Sequence variants of a minibinder against an HTH cro/C1-type domain-containing protein

The starting design is an 81-residue minibinder that lays its second and third helices against the target, an HTH cro/C1-type domain-containing protein.

Target sequence: MNMFNPPHPGEFIKEVFLEPYGISYRTVAAKLKVSPSTFQRLIKQQSNVTPEMALRLSKTLGRSPESWLIMQDNYNLWQAKQNLNIDEVEKLAIPV

Starting design: PTKKEVIDAINAIIDAVFDELSKGVSPEMKELGESIKNFTKKLFKEFIENAKSPDPKAISIGLQIAGNGAALYAQDVKKSQ

In silico complex, binder last:
């Protein structure tokens, strides 16, 4: 499926988990067992979800670790599509 | 159609889909569903409001955004069971 402008996992966490419930960044960082600054970078979309972070997010907030990784990949792919001059990239003719 | 008409129509679809997904769920899961729904509506509204016109391509993309939100919630509902 080709997603249009998919959200960064940090935006999803902020809008779905933090703001509706009034939960602080520090509370979630404590549950994740990461520093508040590490979690704040994710929420500010300044870091990627790594496999380790995906495992932590899955335990603390739910969803599968794979769904967190896929959400990050979809966002990164969309960003790359906006910034990359794909027209200069060529197809490889593969002889059979 | 106007942007308002498109937003109202797709918001109604989002409401109906999330209502269906929320049948029989816990109050906590329904509250999570409301959060994902509101986020989904926000993303869709921002897209349509920033579009030049609400032509068929823009509407199709708006439906993809709605579908993404519904799929995320559906996965959470499935895991809660």
């Amino acid at each position: 499926m080709n997603m249009f402008n998919p959200p960064h996992p940090g935006e999803f966490i902020k809008e779905v988990f933090l703001e509706p419930y009034g939960i602080s960044y520090r509370t979630v960082a404590a549950k994740l067992k990461v520093s508040p600054s590490t979690f704040q970078r994710l929420i500010k979309q300044q870091s990627n979800v790594t496999p380790e972070m995906a495992l932590r997010l899955s335990k603390t907030l739910g969803r599968s670790p794979e769904s967190w990784l896929i959400m990050q990949d979809n966002y990164n792919l969309w960003q790359a599509k906006q910034n990359l001059n794909i027209d200069e990239v060529e197809k490889l003719a593969i002889p059979v | 159609p106007t942007k308002k008409e498109v937003i109202d129509a797709i918001n109604a679809i989002i409401d109906a889909v999330f209502d269906e997904l929320s049948k029989g769920v816990s109050p906590e899961m329904k509250e999570l569903g409301e959060s994902i729904k509101n986020f989904t509506k926000k993303l869709f509204k921002e897209f349509i409001e920033n579009a030049k016109s609400p032509d068929p391509k823009a509407i199709s993309i708006g439906l993809q955004i709605a579908g993404n939100g519904a799929a995320l919630y559906a996965q959470d509902v499935k895991k809660s069971q």

On the binder's helix 2, Glu31 meets target Tyr21, Leu32 meets target Phe17, and Ser35 and Ile36 rest on target Val16. Binder Phe39 sits among the target's Pro7, Glu11, Phe12, Glu15 and Val16, and binder Lys42 forms a salt bridge with that Glu15. Binder Phe47, with Ile61 and Ile65 of helix 3, lies against target Phe4. Further along helix 3, Asn68 touches target Met3, Asp76 pairs with target Arg63, and Lys79 reaches target Ser64.

All structures and outcomes here are computed predictions, not measurements. Each candidate is made from, and compared with, the baseline, meaning the best design so far.

1. Within the binder, the L32K mutation greatly decreases predicted affinity for the target. Leu32 lies against the ring of target Phe17, whereas the lysine variant cannot be placed reliably on the target. A likely reason is the cost of drawing a charged amine out of water and into a nonpolar contact. Leu32 stays.

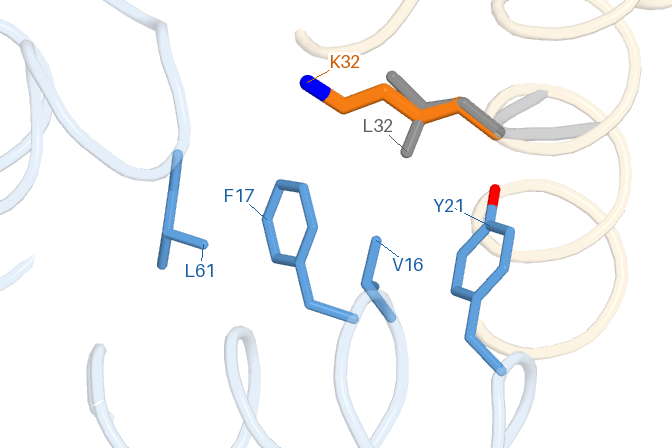
L32K laid onto the baseline pose near target Val16, Phe17, Tyr21 and Leu61, with the old side chain gray, the new one orange and target residues blue. These views use one predicted model apiece and draw its polar contacts as dashes; the discussion ignores those that don't recur across predictions.

2. The predicted effect of D76W is to reduce binding sharply relative to the baseline. Binder Asp76 rests against target Arg63 and forms a salt bridge with it; with tryptophan, no dependable arrangement emerges. The mutation removes a negative charge and adds a large ring system, and either could be responsible. It is set aside.

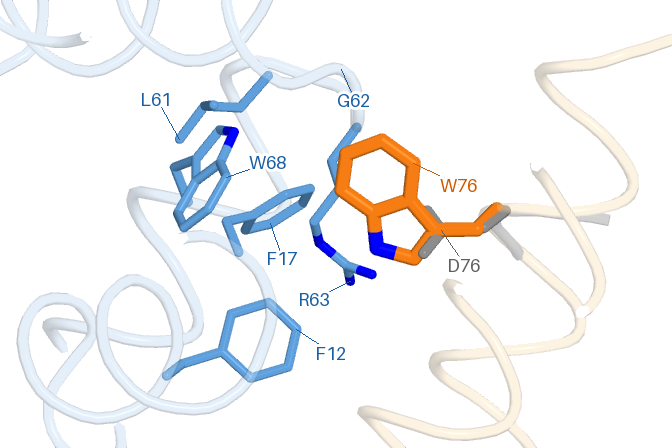
D76W superimposed on the baseline pose, with target Phe12, Phe17, Arg63 and Trp68 among the residues drawn.

3. Carrying S35I+L72N, the modelled complex appears less stable than the baseline. Binder Ile35 keeps the serine's contact with target Val16 and extends to Pro20 and Tyr21. Binder Leu72 only grazes the target's Phe12, Arg63 and Met71, while Asn72 hydrogen-bonds to Arg63. Added contacts evidently do not guarantee a better design. The loss cannot be assigned to either mutation, and neither is kept.

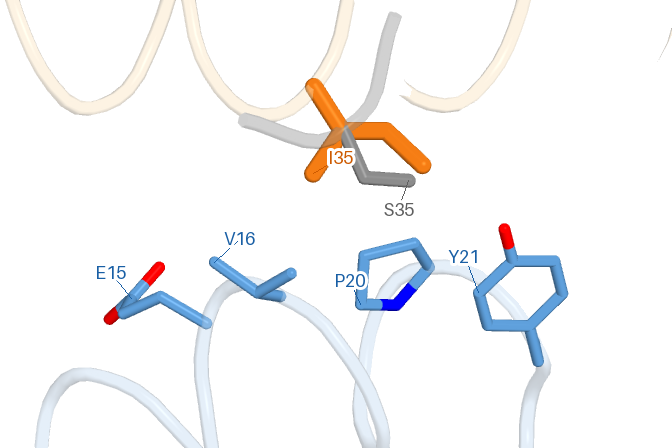
The S35I mutation beside target Glu15, Val16, Pro20 and Tyr21.

4. When introduced into this binder, F39L is predicted to impair binding. Phe39 spans a patch running from target Pro7 to Val16, and the leucine variant's position on the target is uncertain. Leucine is also hydrophobic, but it probably covers this surface less fully than a broad, flat ring. Phe39 remains.

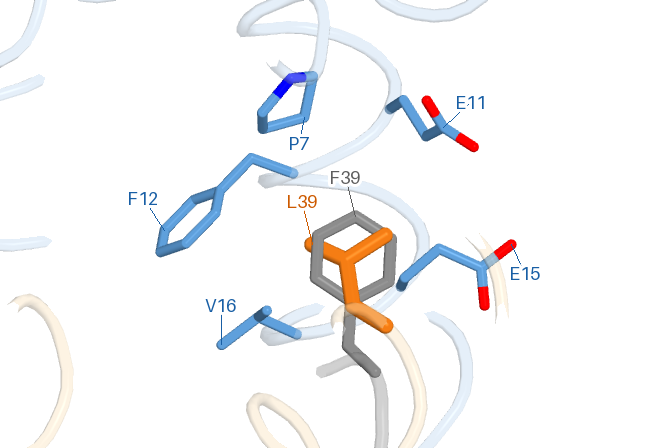
F39L among target Pro7, Glu11, Phe12, Glu15 and Val16.

5. The D76A variant looks, in the prediction, like a far worse binder than the baseline. Alanine cannot reproduce the aspartate's salt bridge to target Arg63, and no trustworthy placement results. Since a small side chain fares badly here just as tryptophan does, the lost carboxylate is a likelier common cause than crowding. Asp76 is retained.

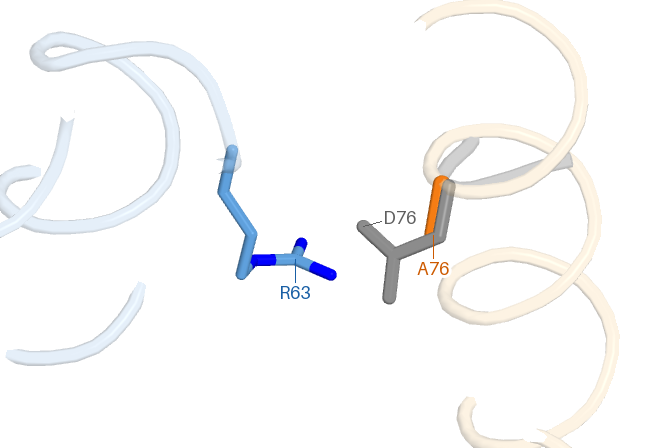
D76A overlaid on the baseline pose next to target Arg63.

6. The L43F mutation lowers the binder's expected affinity. Leu43, on helix 2, just brushes target Glu11, and the phenylalanine variant has no well-defined position on the target. A bulkier ring may fit poorly beside that acidic residue, but the contacts do not establish a cause. The starting design is still the baseline.

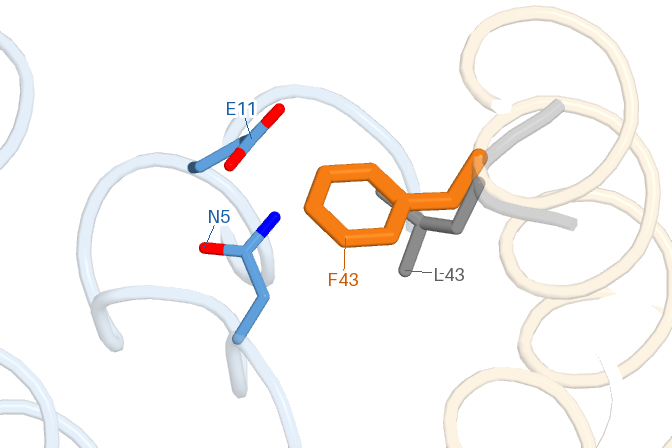
L43F near target Asn5 and Glu11.

7. What I61Q does to predicted binding is improve it greatly. Both the old isoleucine and the new glutamine lie against target Phe4, and on the other helix binder Ser35 gains a hydrogen bond to target Tyr21. Glutamine suits a helix better than a beta-branched residue, one that forks next to the backbone, and can touch a ring while leaving its amide in water. That may let the binder settle more favorably, although the local contacts do not explain so large a gain. This candidate becomes the baseline.

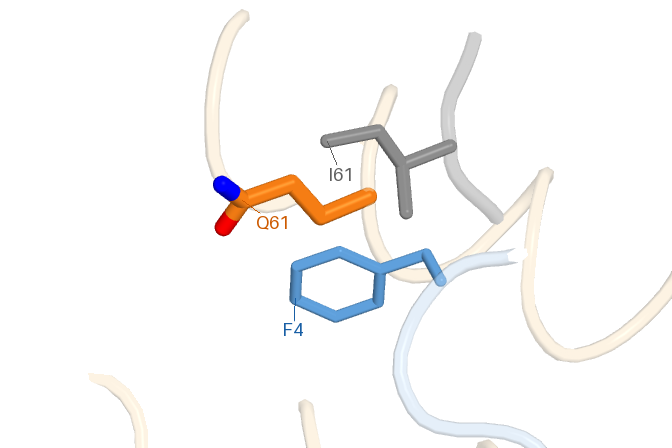
I61Q beside target Phe4.

8. With Q64V, the computed complex appears less stable than the baseline. Binder Gln64 touches target Phe4, and valine touches both Phe4 and Met3, yet the hydrogen bond from binder Ser35 to target Tyr21 disappears. A branched side chain here may shift the binder enough to disturb a distant contact. Gln64 stays.

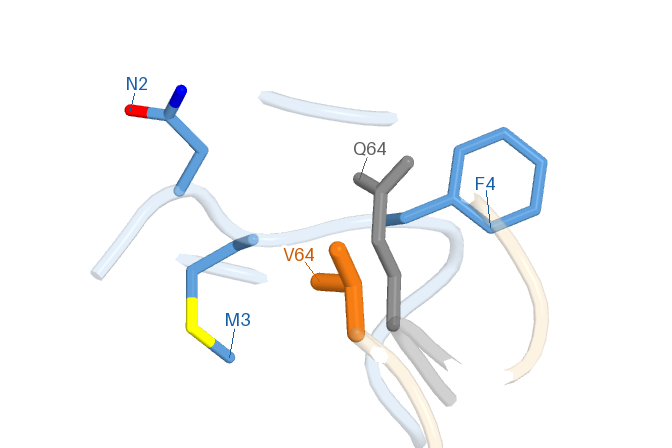
Q64V alongside target Asn2, Met3 and Phe4.

9. Introducing D76Q severely impairs modelled binding. Where the baseline has binder Asp76 paired with target Arg63, this variant yields no reliable complex. Glutamine is polar and can form hydrogen bonds, but it is neutral and longer, so polarity alone seems a poor substitute for the charge. The mutation is dropped.

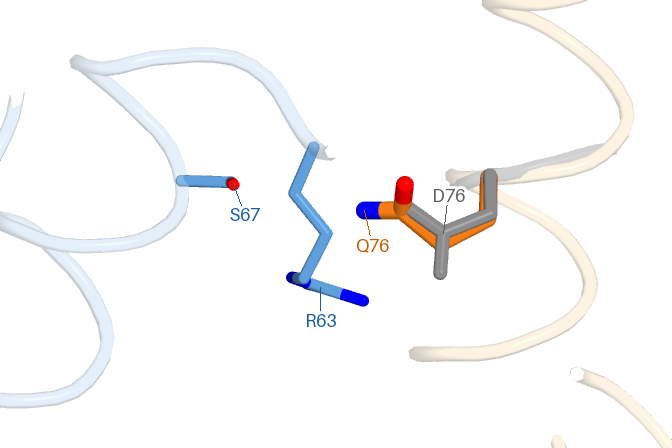
D76Q placed on the baseline pose near target Arg63 and Ser67.

10. The S35Q+F39L variant is predicted to be neither a better nor a worse binder than the baseline. Binder Gln35 keeps target Val16 and adds Pro20, but lacks the serine's hydrogen bond to Tyr21. Binder Leu39 holds target Glu11, Phe12 and Glu15 while giving up Pro7 and Val16, and binder Leu43 now reaches Pro7. Neighboring residues may be making up for the smaller side chain at 39, though the two mutations' effects cannot be separated. Neither is carried forward.

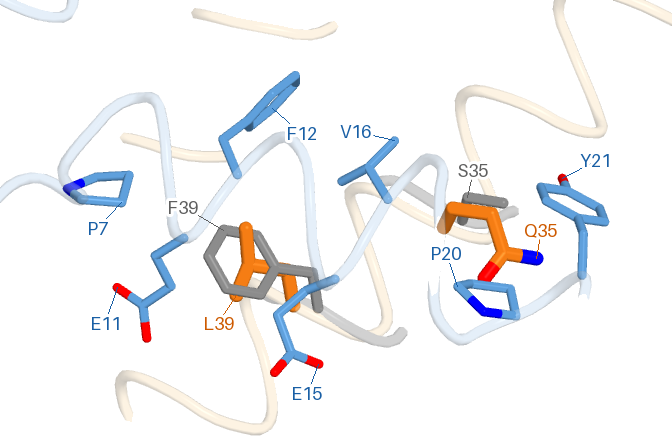
S35Q+F39L with target Pro7, Glu11, Phe12, Glu15, Val16, Pro20 and Tyr21.

11. Within the binder, E31D+S35N increases predicted affinity. Shortening Glu31 to aspartate leaves only a glancing contact with target Tyr21. Asn35 preserves the serine's contact with target Val16 and its hydrogen bond to Tyr21, while also reaching Pro20 and hydrogen-bonding to the Val16 backbone. An amide can both donate and accept hydrogen bonds, which plausibly suits this spot, but this candidate alone cannot apportion the credit. Both mutations enter the baseline, joining I61Q.

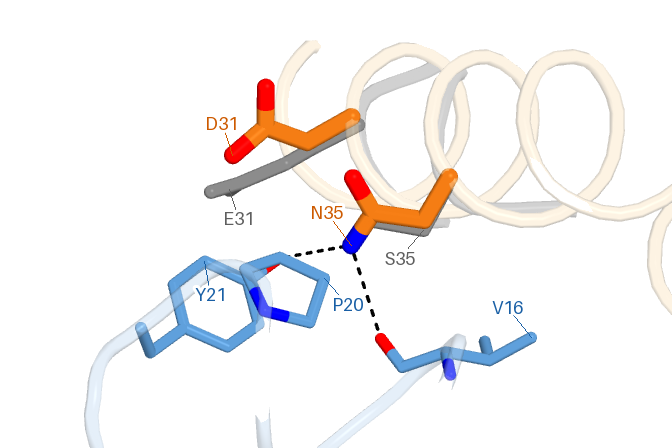
E31D+S35N near target Val16, Pro20 and Tyr21.

12. Relative to the baseline, Q61V is expected to reduce binding by a large margin. Glutamine and valine both touch target Phe4, so the contacts leave the drop unexplained. Valine is beta-branched and nonpolar like the original isoleucine, which suggests that this position prefers a flexible, helix-friendly side chain with a polar tip. Gln61 is kept.

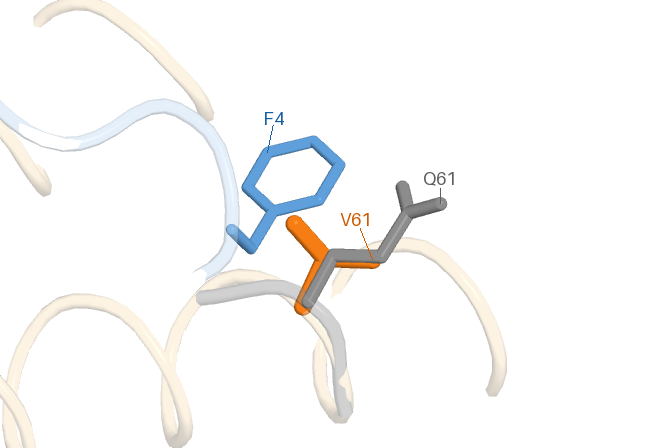
Q61V beside target Phe4.

13. Carrying I36R+D76V, the predicted complex appears far less stable than the baseline. Binder Ile36 normally sits against target Phe12 and Val16, and Asp76 pairs with target Arg63; the variant cannot be positioned with confidence. One mutation brings charge to a nonpolar patch and the other removes a salt bridge. Other replacements of Asp76 do severe harm alone, so the share due to Arg36 is unknown. Both mutations are discarded.

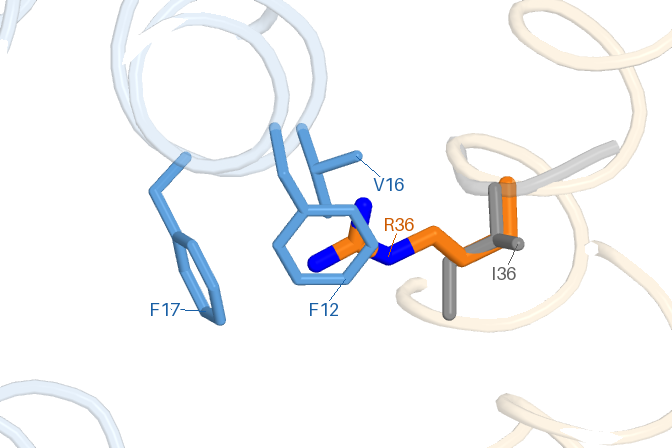
The I36R mutation overlaid on the baseline pose, with target Phe12, Val16 and Phe17.

14. When introduced into the baseline, D31E has essentially no effect on computed binding. Binder Asp31 hardly reaches target Tyr21, while the restored glutamate rests against it and forms a hydrogen bond. That bond may be worth little more than the bonds to water it replaces. The reversal also points to S35N as the source of the gain in candidate 11. The baseline keeps Asp31.

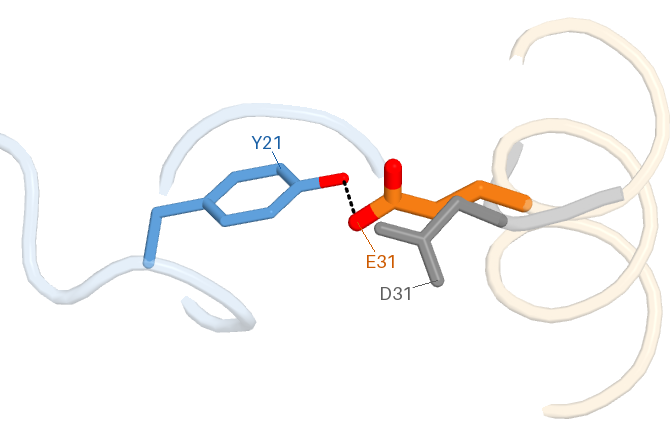
D31E next to target Tyr21.

15. The F39L variant of the present baseline looks like a worse binder in the prediction. Leucine retains target Glu11, Phe12 and Glu15 but loses the ring's contacts with Pro7 and Val16. Unlike in candidate 10, binder Leu43 gains no contact with Pro7, so reduced coverage is a reasonable explanation. Phe39 stays.

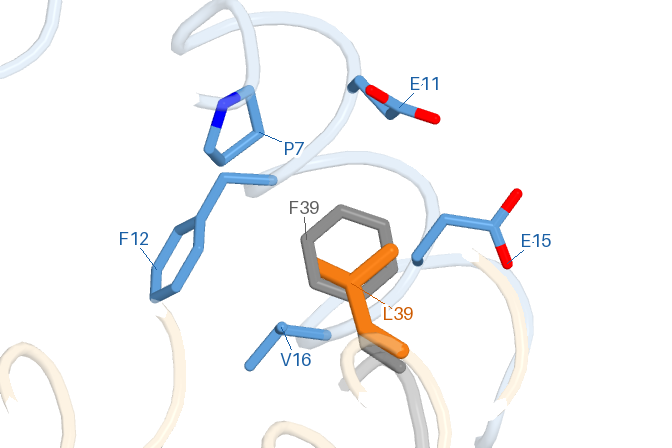
F39L with target Pro7, Glu11, Phe12, Glu15 and Val16 around it.

16. The L72I mutation raises the binder's predicted affinity. In the baseline, Leu72 touches target Phe12 and shares a backbone hydrogen bond with target Arg63. Ile72 instead nestles against target Pro7, Phe12 and Met71, and binder Gln75 also loses a hydrogen bond to Arg63. The two side chains are isomers, so a better-fitting shape in this nonpolar patch appears to outweigh the lost polar contacts. The mutation is kept.

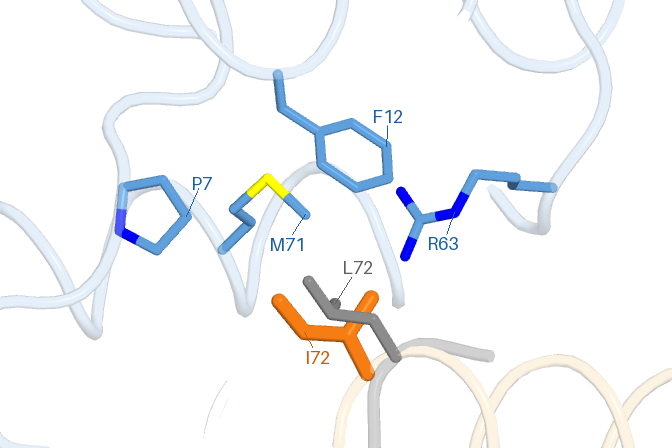
L72I among target Pro7, Phe12, Arg63 and Met71.

The best design overall is candidate 16, which carries E31D+S35N+I61Q+L72I. It is predicted to bind far better than the starting design, and its interface is modelled with confidence.

Final design: PTKKEVIDAINAIIDAVFDELSKGVSPEMKDLGENIKNFTKKLFKEFIENAKSPDPKAISQGLQIAGNGAAIYAQDVKKSQ

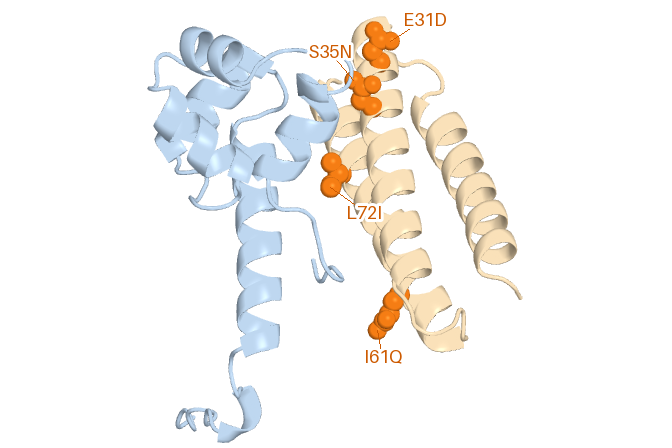
The whole final complex, with the target pale blue, the binder pale orange and the side chains that differ from the start as orange spheres.

Against this target, the predictions favor a hydrophobic core flanked by specific polar partners. The binder supplies Leu32 for target Phe17, Ile36 for target Phe12 and Val16, an aromatic Phe39 for the patch from Pro7 to Val16, and Ile72 for target Pro7, Phe12 and Met71. Among the polar positions, the predictions strongly favor Asp76 opposite target Arg63, and they prefer Asn35, whose amide reaches both target Tyr21 and the Val16 backbone. Beside target Phe4, they favor glutamine at binder positions 61 and 64. Binder Lys42, Phe47, Ile65 and Asn68 also line the interface but are untested, and position 31 accepts either acidic residue.

The predictions argue against removing the negative charge at binder position 76, placing lysine at 32, using beta-branched side chains at 61 or 64, enlarging Leu43 to phenylalanine, or shrinking Phe39 on its own. They reward side chains that match the target's local shape and chemistry more consistently than those that merely add contacts.